# Changing a nanobody against a Gaiavirus minor tail protein

The target was a Gaiavirus minor tail protein, or possibly one domain of it: MRTRTLEVIAPITPDMEVDVLRWLNRESFEIMAEDRGLMVIDYIETELDPKTISRESRELMPDARWVEFKVVCKYQPEIEELLNQHLGRQDD

The starting binder was a nanobody: QVQLVESGGGLVQAGDSLTLSCAASGRTLSLYPMGWFRQHPGKEREFVASIGIGGGPTYYADSVKGRFTISRDDVKNMVYLQMNSLKPEDTAVYYCAASESFNFLLLSSDADYWGQGTQVTVSS

The predicted pose of the binder on its target:
């Protein structure tokens, strides 16, 4: 079994927070990961410093807090090339 | 591969409504963040609306908030843009776009797939 980390960065505005987090949660990511042959083994939410977000993105969503969702997955080595085609290659 | 085909554009009067549709084929739409962008004559494509993985959260450019609604139907593999209270400044070619990443589709540089575009013209 190999390990792969999926990283999603999403803006969350105050007026949309309940609706956004209804979709961005461990269960939702588990469903999407399973469709790709990935088994979720860890799930981490981190609020990002706005300075790490591009000026263009911050100007588009000025009231948002930015959250990084790290989803750590296990998968069979046989699907590595399929995952690279869909999710991009991992370094190392 | 993902193929995207827009439809529903046309000529309308200010104050009218239109619904744009985007048919996706090749892969399940629920695997991709989707969005609508528009291009005014002589300008770069600009963000209009975005909808996240699984029909999740929606985001809108300030210029369209309250007037436009993005939605998706993963069973039909469709994404929609409902445009209400149209204004002459909404005149543009509208593009459906998708990203292969789990990031939300907010910038045109993040899109991996594009439709051909559909013209929307709003006259005074």
């Amino acid at each position: 079994m190999r390990t792969r980390t999926l990283e999603v960065i999403a803006p969350i505005t105050p007026d949309m927070e309940v609706d956004v987090l209804r979709w961005l949660n461990r269960e939702s990511f588990e469903i999407m990961a399973e469709d790709r042959g990935l088994m979720v083994i860890d799930y981490i939410e981190t609020e990002l410093d706005p300075k790490t977000i591009s000026r263009e993105s911050r100007e588009l969503m000025p009231d948002a807090r930015w959250v990084e969702f790290k989803v750590v997955c296990k998968y069979q080595p046989e699907i590595e090339e399929l995952l690279n085609q869909h999710l991009g290659r991992q370094d190392d | 591969q993902v193929q995207l085909v827009e439809s529903g554009g046309g000529l309308v009067q200010a104050g009218d409504s239109l619904t744009l549709s985007c048919a996706a084929s090749g892969r399940t739409l629920s695997l991709y963040p989707m969005g609508w962008f528009r291009q005014h004559p002589g300008k770069e494509r600009e963000f209009v609306a975005s909808i996240g993985i699984g029909g999740g959260p929606t985001y809108y450019a300030d210029s369209v908030k309250g007037r436009f609604t993005i939605s998706r139907d993963d069973v039909k593999n469709m994404v929609y843009l409902q445009m209400n209270s149209l204004k002459p400044e909404d005149t543009a070619v509208y593009y459906c776009a998708a990203s292969e990443s789990f990031n939300f589709l907010l910038l045109s540089s993040d899109a991996d797939y594009w439709g051909q575009g559909t013209q929307v013209t709003v006259s005074s």

The target site combined a strand from Leu6 to Pro11, hydrophobic side chains such as Trp23, Leu24, Met32 and Met61, and polar ones including Asp35, Arg36, Glu56 and His86.

All structures and effects on binding described here were predicted by a model, not measured in a laboratory. Numbering is sequential along each chain and follows no antibody scheme. Each variant was compared with its parent sequence, the best design up to that point.

## Glycine at 101, threonine at 107

The binder's CDR3 loop received glycine in place of Ser101 and threonine in place of Leu107. The old contacts were unknown, because the starting design could not be placed reliably on the target. The predicted outcome was improved binding, and both changes were kept.

Thr107 rested against target Glu56, while Gly101 grazed target Arg36 and Leu87. A small polar residue may suit an acidic neighbor better than leucine, and glycine may help the loop turn, but neither change was tested alone.

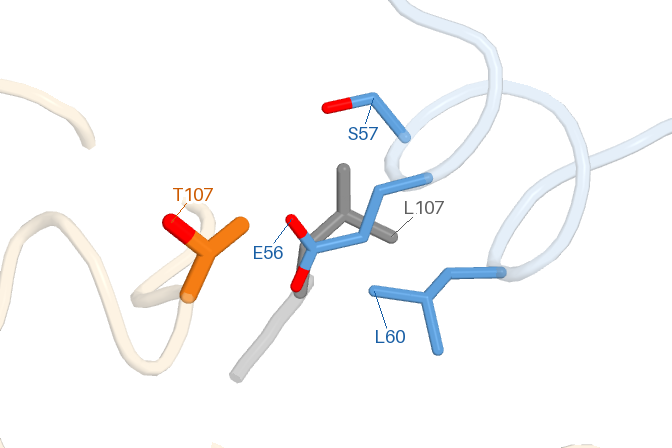
Threonine in place of Leu107 near target Glu56, Ser57 and Leu60, with the old side chain gray, the new one orange and target residues blue. Only one of the repeated predictions is pictured each time, with dashes for its possible hydrogen bonds; the discussion ignores those that don't recur across predictions.

## Valine at 56, phenylalanine at 59

CDR2 received valine in place of Gly56 and phenylalanine in place of Tyr59. Gly56 had brushed target Trp23; Tyr59 had lain against target Pro11, Met16 and Met61 and hydrogen-bonded to the Pro11 backbone. Judged against the parent sequence, predicted binding was greatly diminished.

No reliable complex emerged. Phenylalanine lacks the hydroxyl for that bond, and valine restricts the backbone more than glycine, so either could have been responsible.

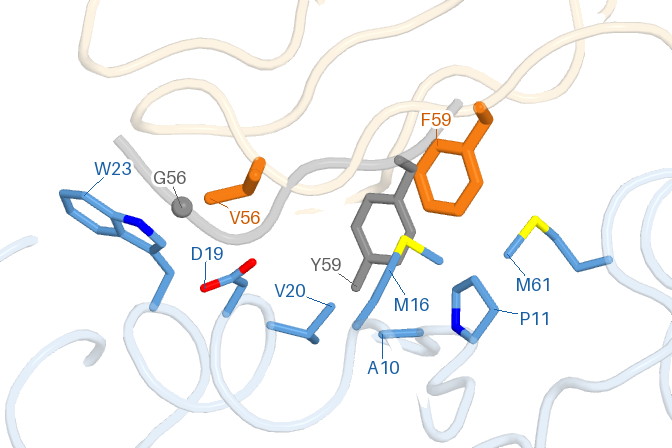
Phenylalanine in place of Tyr59 and valine in place of Gly56, with target Pro11, Met16, Trp23 and Met61.

## Asparagine at 58, proline at 59

This variant put asparagine in place of Thr58, which had grazed target Met16, and proline in place of Tyr59, the partner of target Pro11. Binding was computed to be weaker.

Again the binder found no dependable position. Losing tyrosine's ring and hydroxyl was a plausible cause, although asparagine may have contributed.

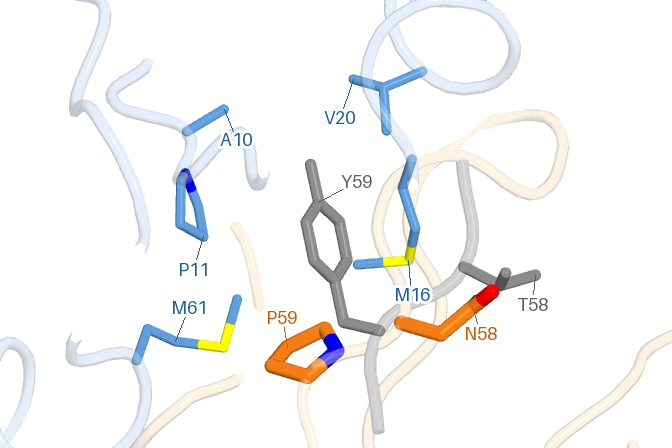
Proline in place of Tyr59 and asparagine in place of Thr58, with target Pro11, Met16 and Met61.

## Proline at 104

CDR3 received proline in place of Phe104, whose ring had contacted target Leu24, Phe29 and Met32. In the model, this seemed to strongly favor complex formation, and the variant became the parent sequence.

Pro104 touched only target Ala10, but binder Asn103 gained packing and a hydrogen bond to the backbone at target Ile9, and binder Pro57 reached target Leu24. Binder Tyr32 and Glu100 lost contact with target Arg36, and Glu100 also lost its bond to target His86. Proline probably stiffened the loop in a shape that suited the target strand.

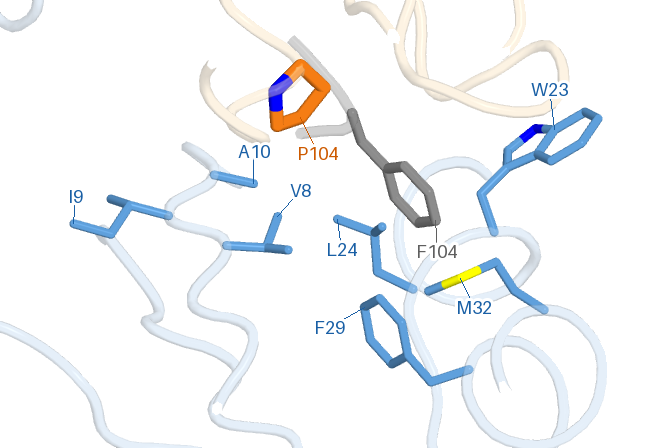
Proline in place of Phe104, with target Ile9, Ala10, Leu24, Phe29 and Met32.

## Isoleucine at 57

Next came isoleucine in place of Pro57, which had nestled against target Val20, Trp23 and Leu24. The variant's predicted affinity was lower than that of the parent sequence.

Ile57 kept two of those partners but exchanged target Val20 for Asp19, while binder Glu100 met target His86. Proline's compact ring may have fitted this hydrophobic patch better.

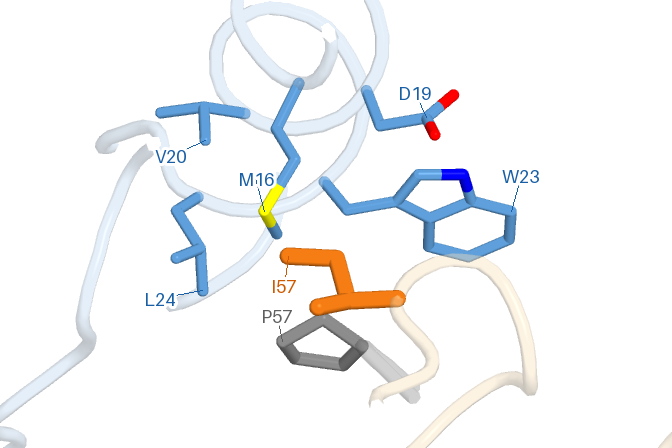
Isoleucine in place of Pro57, with target Asp19, Val20, Trp23 and Leu24.

## Tryptophan at 55

The change was tryptophan in place of Gly55, which had only skimmed target Trp23. The outcome for modelled binding was a decline.

The two tryptophans packed together, so the contacts did not explain the loss. The loop may have needed glycine's backbone freedom.

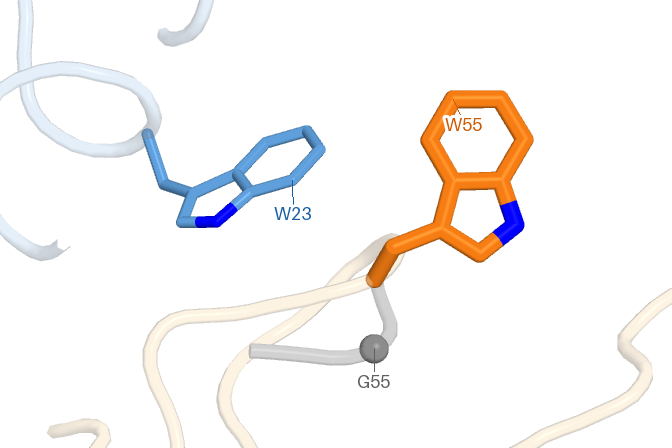
Tryptophan in place of Gly55, with target Trp23.

## Aspartate at 100, threonine at 109

This variant had aspartate in place of Glu100, which had no stable partner, and threonine in place of Ser109, which had hydrogen-bonded to target Glu56 through backbone and side chain. Against the parent sequence, the pair conferred much poorer predicted binding.

Asp100 bonded to target Arg36 and His86, but Thr109 made no lasting contact. Losing the bonds to target Glu56 may have outweighed the gains, although the changes were not separated.

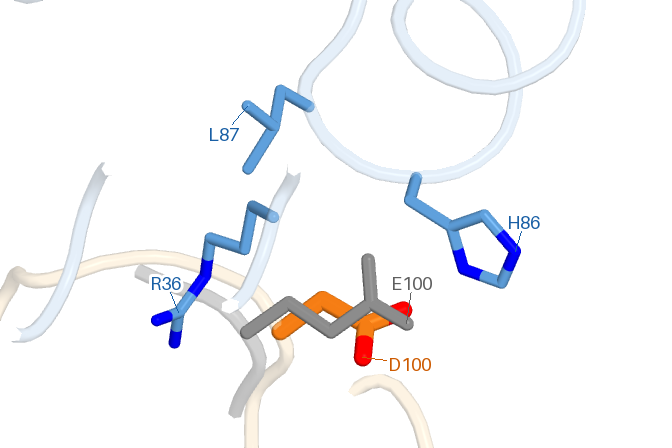
Aspartate in place of Glu100 near target Arg36, His86 and Leu87, with the old binder laid onto the new pose.

## Threonine at 31, tryptophan at 32

CDR1 received threonine in place of Leu31, which had leaned on target His86, and tryptophan in place of Tyr32, which had no persistent contact. Computed binding was tighter, and both changes were carried forward.

Thr31 fitted against target Ile31, Met32 and Asp35 and hydrogen-bonded to Asp35 and Arg36, two residues that binder Trp32 only brushed. Binder Arg27 gained a salt bridge to target Asp35, and binder Ile53 met target Ser28 and Ile31. Threonine's methyl and hydroxyl plausibly suited this partly polar helix face, though tryptophan's share remained unknown.

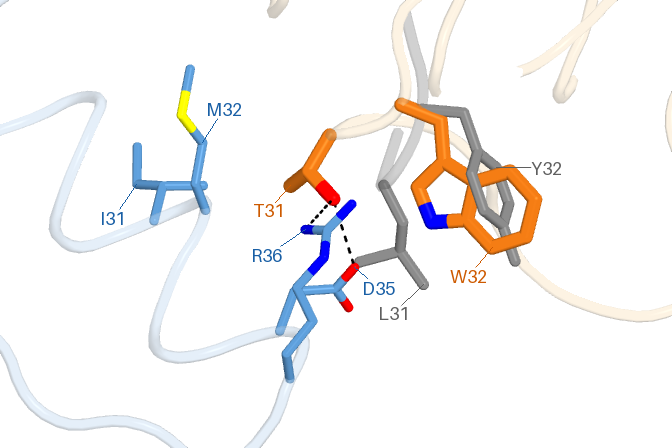
Threonine in place of Leu31 and tryptophan in place of Tyr32 near target Ile31, Met32, Asp35 and Arg36, with the old binder laid onto the new pose.

## Proline at 55, serine at 104

The binder received proline in place of Gly55 and serine in place of Pro104; these had grazed target Trp23 and rested on target Ala10, respectively. The pair seemed to strongly disfavor the modelled complex.

Pro55 pressed on target Trp23, and Ser104 bonded twice to the backbone of target Ile9. The binder shifted, losing its Arg27 salt bridge, and its Thr31 traded packing on target Ile31 and Met32 for contacts with His86 and Leu87. Altered flexibility in either loop could have caused the move.

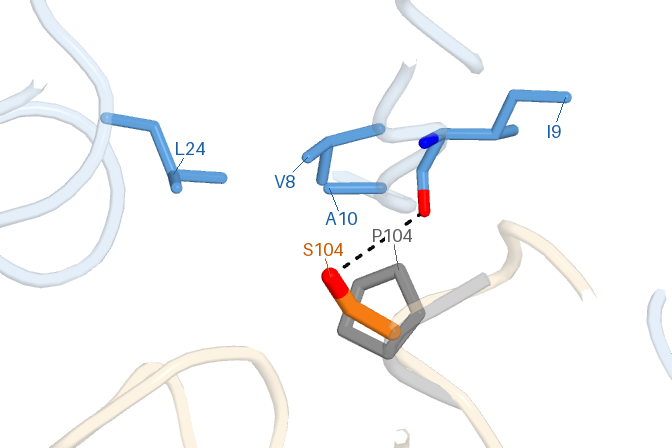
Serine in place of Pro104 near target Ile9 and Ala10, with the old binder laid onto the new pose.

## Methionine at 104

Here methionine stood in place of Pro104, the partner of target Ala10. Expected affinity was far lower than for the parent sequence.

Met104 added contacts with target Val8 and Leu24 and a backbone bond to target Ile9, but binder Asn103 lost its own bond there, and binder Thr31 and Ile53 lost some packing. Loop shape apparently mattered more than extra local contact.

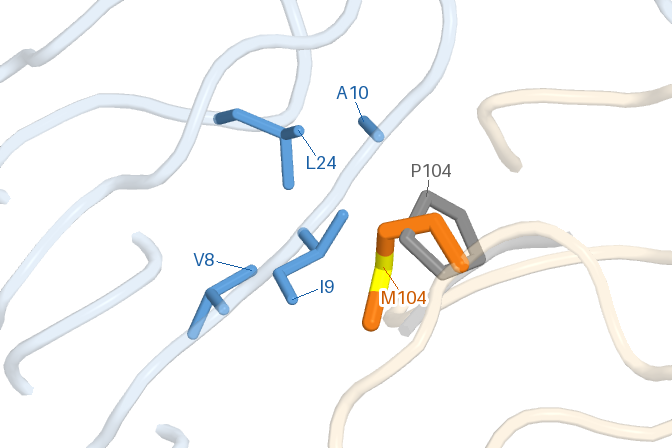
Methionine in place of Pro104, with target Val8, Ile9, Ala10 and Leu24.

## Tyrosine at 56, phenylalanine at 59

The changes were tyrosine in place of Gly56, which had skimmed target Trp23, and phenylalanine in place of Tyr59, which had bonded to target Pro11. The outcome was a steep decline in predicted binding.

Tyr56 engaged target Asp19 and Trp23, and binder Ile53 left target Ser28 and Ile31 for Trp23. Phe59 kept its packing but lacked the hydrogen bond. Both variants carrying Phe59 fared badly, suggesting that the hydroxyl mattered, but both also replaced Gly56.

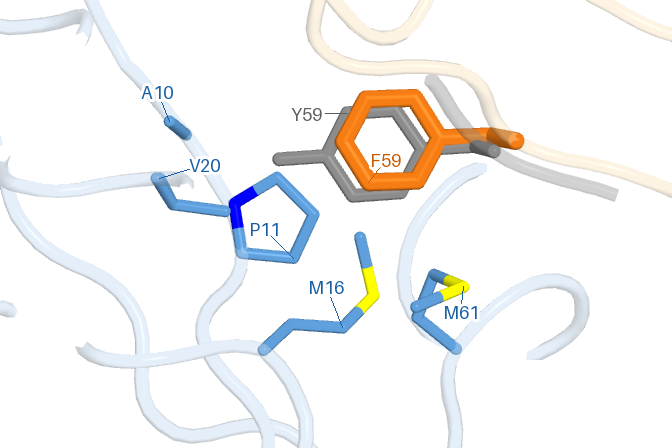
Phenylalanine in place of Tyr59, with target Pro11, Met16 and Met61.

## Lysine at 57, glutamine at 100

This variant put lysine in place of Pro57 and glutamine in place of Glu100. Pro57 had contacted target Val20, Trp23 and Leu24, and in this parent sequence Glu100 bonded to target Arg36 and His86. The pair conferred sharply diminished binding in the model.

Gln100 preserved glutamate's contacts, whereas Lys57 exchanged target Leu24 for Asp19, and binder Ile53 lost target Ile31. Given the earlier isoleucine result, removing proline was the likelier cause.

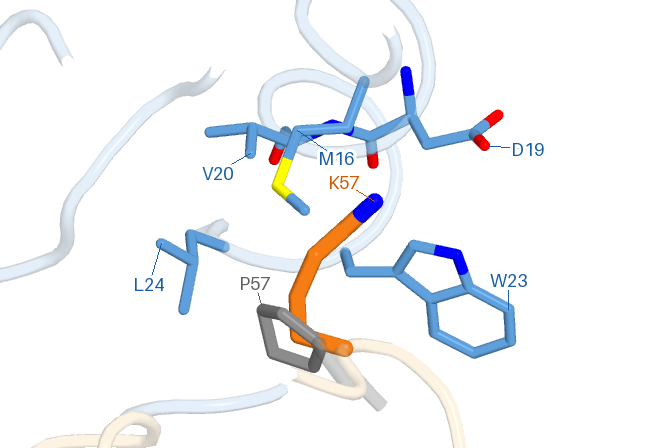
Lysine in place of Pro57, with target Asp19, Val20, Trp23 and Leu24.

## Leucine at 27

CDR1 received leucine in place of Arg27, the salt-bridge partner of target Asp35. The computation gave weaker binding.

Leu27 found no stable partner. Binder Thr31 gained packing on target Arg36 but lost it on Ile31 and Met32, along with its bond to Asp35. The charge pair may have held the loop against the helix.

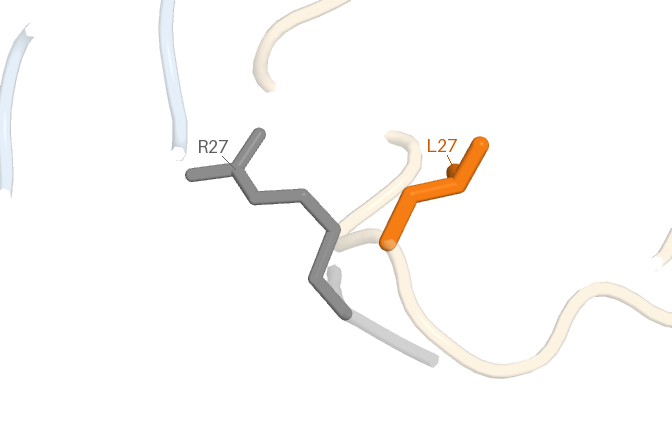
Leucine in place of Arg27, with the old binder laid onto the new pose and no target residue near enough to draw.

## Phenylalanine at 58, serine at 103

Next came phenylalanine in place of Thr58, which had grazed target Met16, and serine in place of Asn103, which had packed against and bonded to target Ile9. Relative to the parent sequence, they were predicted to disfavor complex formation.

Ser103 kept both interactions, and Phe58 only brushed target Met16 and Trp23. Binder Ile53 lost target Ile31, and a backbone bond to target Arg36 passed from binder Glu100 to Thr31. These differences offered no clear explanation.

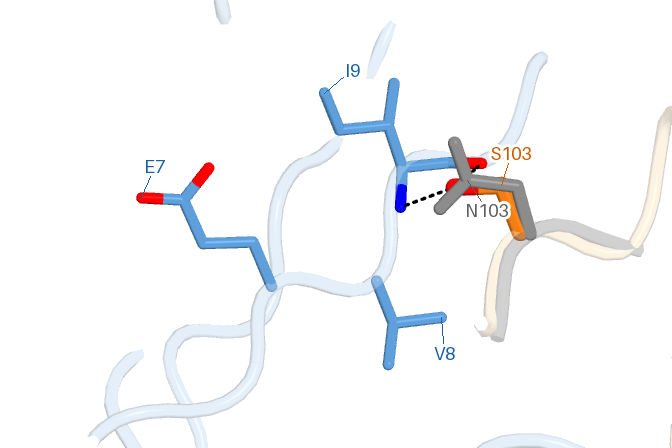
Serine in place of Asn103, with target Glu7, Val8 and Ile9.

## Leucine at 102

CDR3 received leucine in place of Phe102, which had sat among target Leu6, Val8, Met32, Arg36 and Leu87. Predicted affinity was about the same, and the parent sequence was retained.

Leu102 no longer reached target Met32 or Leu87, while binder Thr31 and Gly101 gained backbone bonds to target Arg36. Those bonds may have offset the smaller hydrophobic surface.

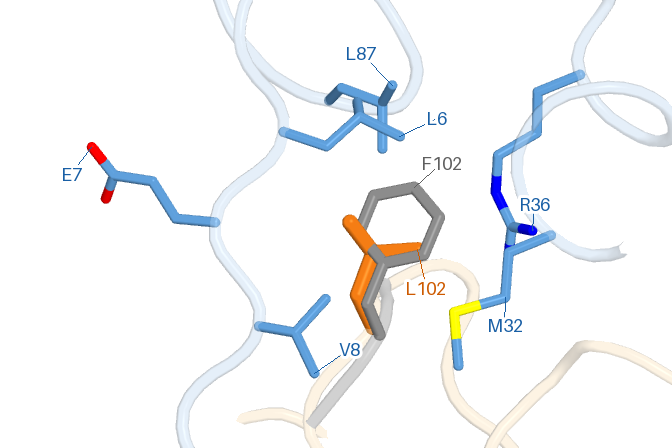
Leucine in place of Phe102, with target Leu6, Val8, Met32, Arg36 and Leu87.

## Proline at 55, tryptophan at 59

The changes were proline in place of Gly55, which had skimmed target Trp23, and tryptophan in place of Tyr59, which had bonded to target Pro11. The modelled outcome was a large decline in binding.

Pro55 made no lasting contact. Trp59 kept tyrosine's packing partners without the hydrogen bond, and binder Leu105 lost target Ser57. The missing bond, the larger ring or a stiffer loop could each have contributed.

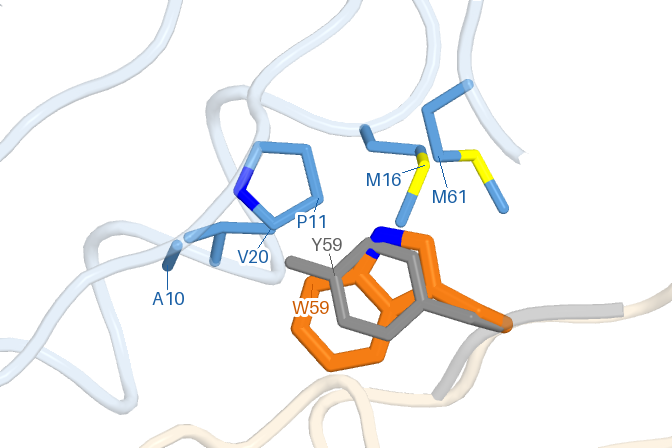
Tryptophan in place of Tyr59, with target Pro11, Met16 and Met61.

## Valine at 59, glutamate at 105

This variant had valine in place of Tyr59 and glutamate in place of Leu105. Both old residues had contacted target Pro11 and Met61, and leucine also reached target Ser57, Leu60 and Trp66. Judged against the parent sequence, predicted binding was much diminished.

The complex could not be modelled reliably. Removing a ring and introducing a charge probably disrupted a shared hydrophobic cluster.

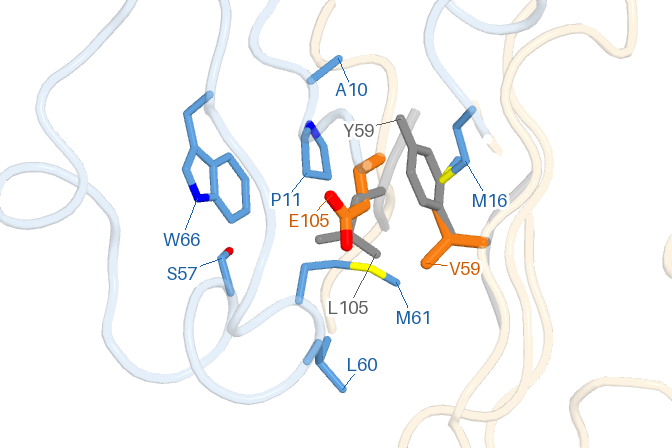
Valine in place of Tyr59 and glutamate in place of Leu105 near target Pro11, Leu60, Met61 and Trp66, with the variant laid onto the earlier design's pose.

## Isoleucine at 104

CDR3 received isoleucine in place of Pro104, which had rested on target Ala10. Binding was computed to be far weaker.

Like methionine, Ile104 added target Val8 and Leu24 and a backbone bond to target Ile9, but binder Arg27 lost its salt bridge. Proline had outperformed three larger hydrophobic residues, which suggested that its value lay in constraining the backbone.

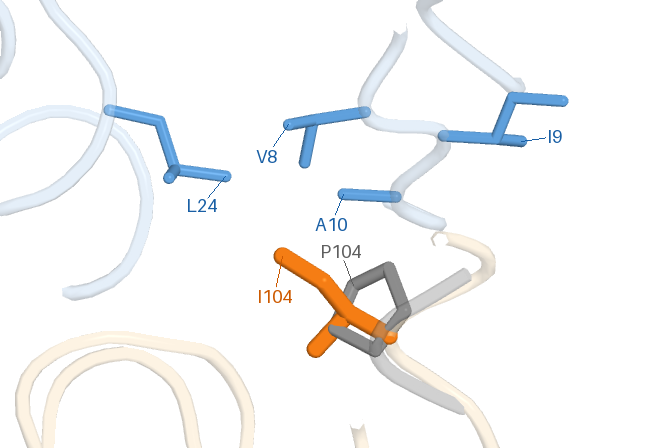
Isoleucine in place of Pro104 near target Val8, Ile9, Ala10 and Leu24, with the old binder laid onto the new pose.

## The best design

The best design carried Thr31, Trp32, Gly101, Pro104 and Thr107: QVQLVESGGGLVQAGDSLTLSCAASGRTLSTWPMGWFRQHPGKEREFVASIGIGGGPTYYADSVKGRFTISRDDVKNMVYLQMNSLKPEDTAVYYCAASEGFNPLLTSSDADYWGQGTQVTVSS

Its interface was confidently modelled, and its predicted binding was far better than that of the starting nanobody.

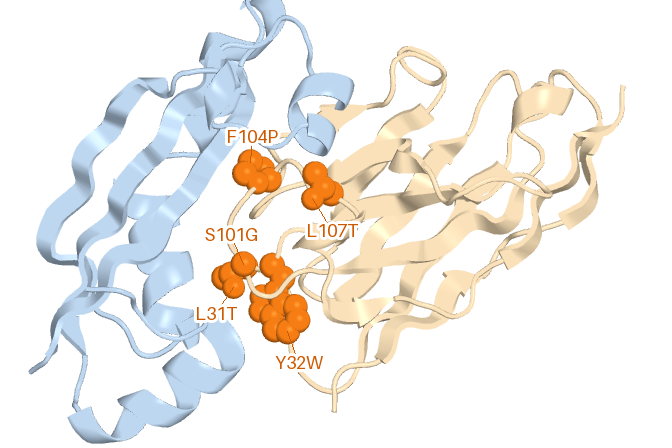
The whole final complex, with the target pale blue, the binder pale orange and side chains that differ from the start as orange spheres.

## What the predictions favored

In the binder's CDR3, the predictions favored proline at 104, with Asn103 bonded to the target strand and hydrophobic residues on either side: phenylalanine or leucine at 102, and leucine at 105. Small hydroxyl-bearing residues at 107 to 109 met target Glu56, and binder Glu100 bonded to target Arg36 and His86.

In CDR2, they favored proline at 57 against target Val20, Trp23 and Leu24, and tyrosine at 59, offering both a ring and a hydroxyl to target Pro11. In CDR1, they favored arginine at 27 opposite target Asp35, and threonine at 31, introduced together with Trp32, against the same helix.

The predictions argued against replacing either of those prolines or enlarging Gly55. Less certainly, since these changes came in pairs, they also discouraged replacing Gly56, Tyr59 or Ser109 and placing a charge at 105. Extra contact at one position repeatedly failed to help when it came with lost contacts elsewhere.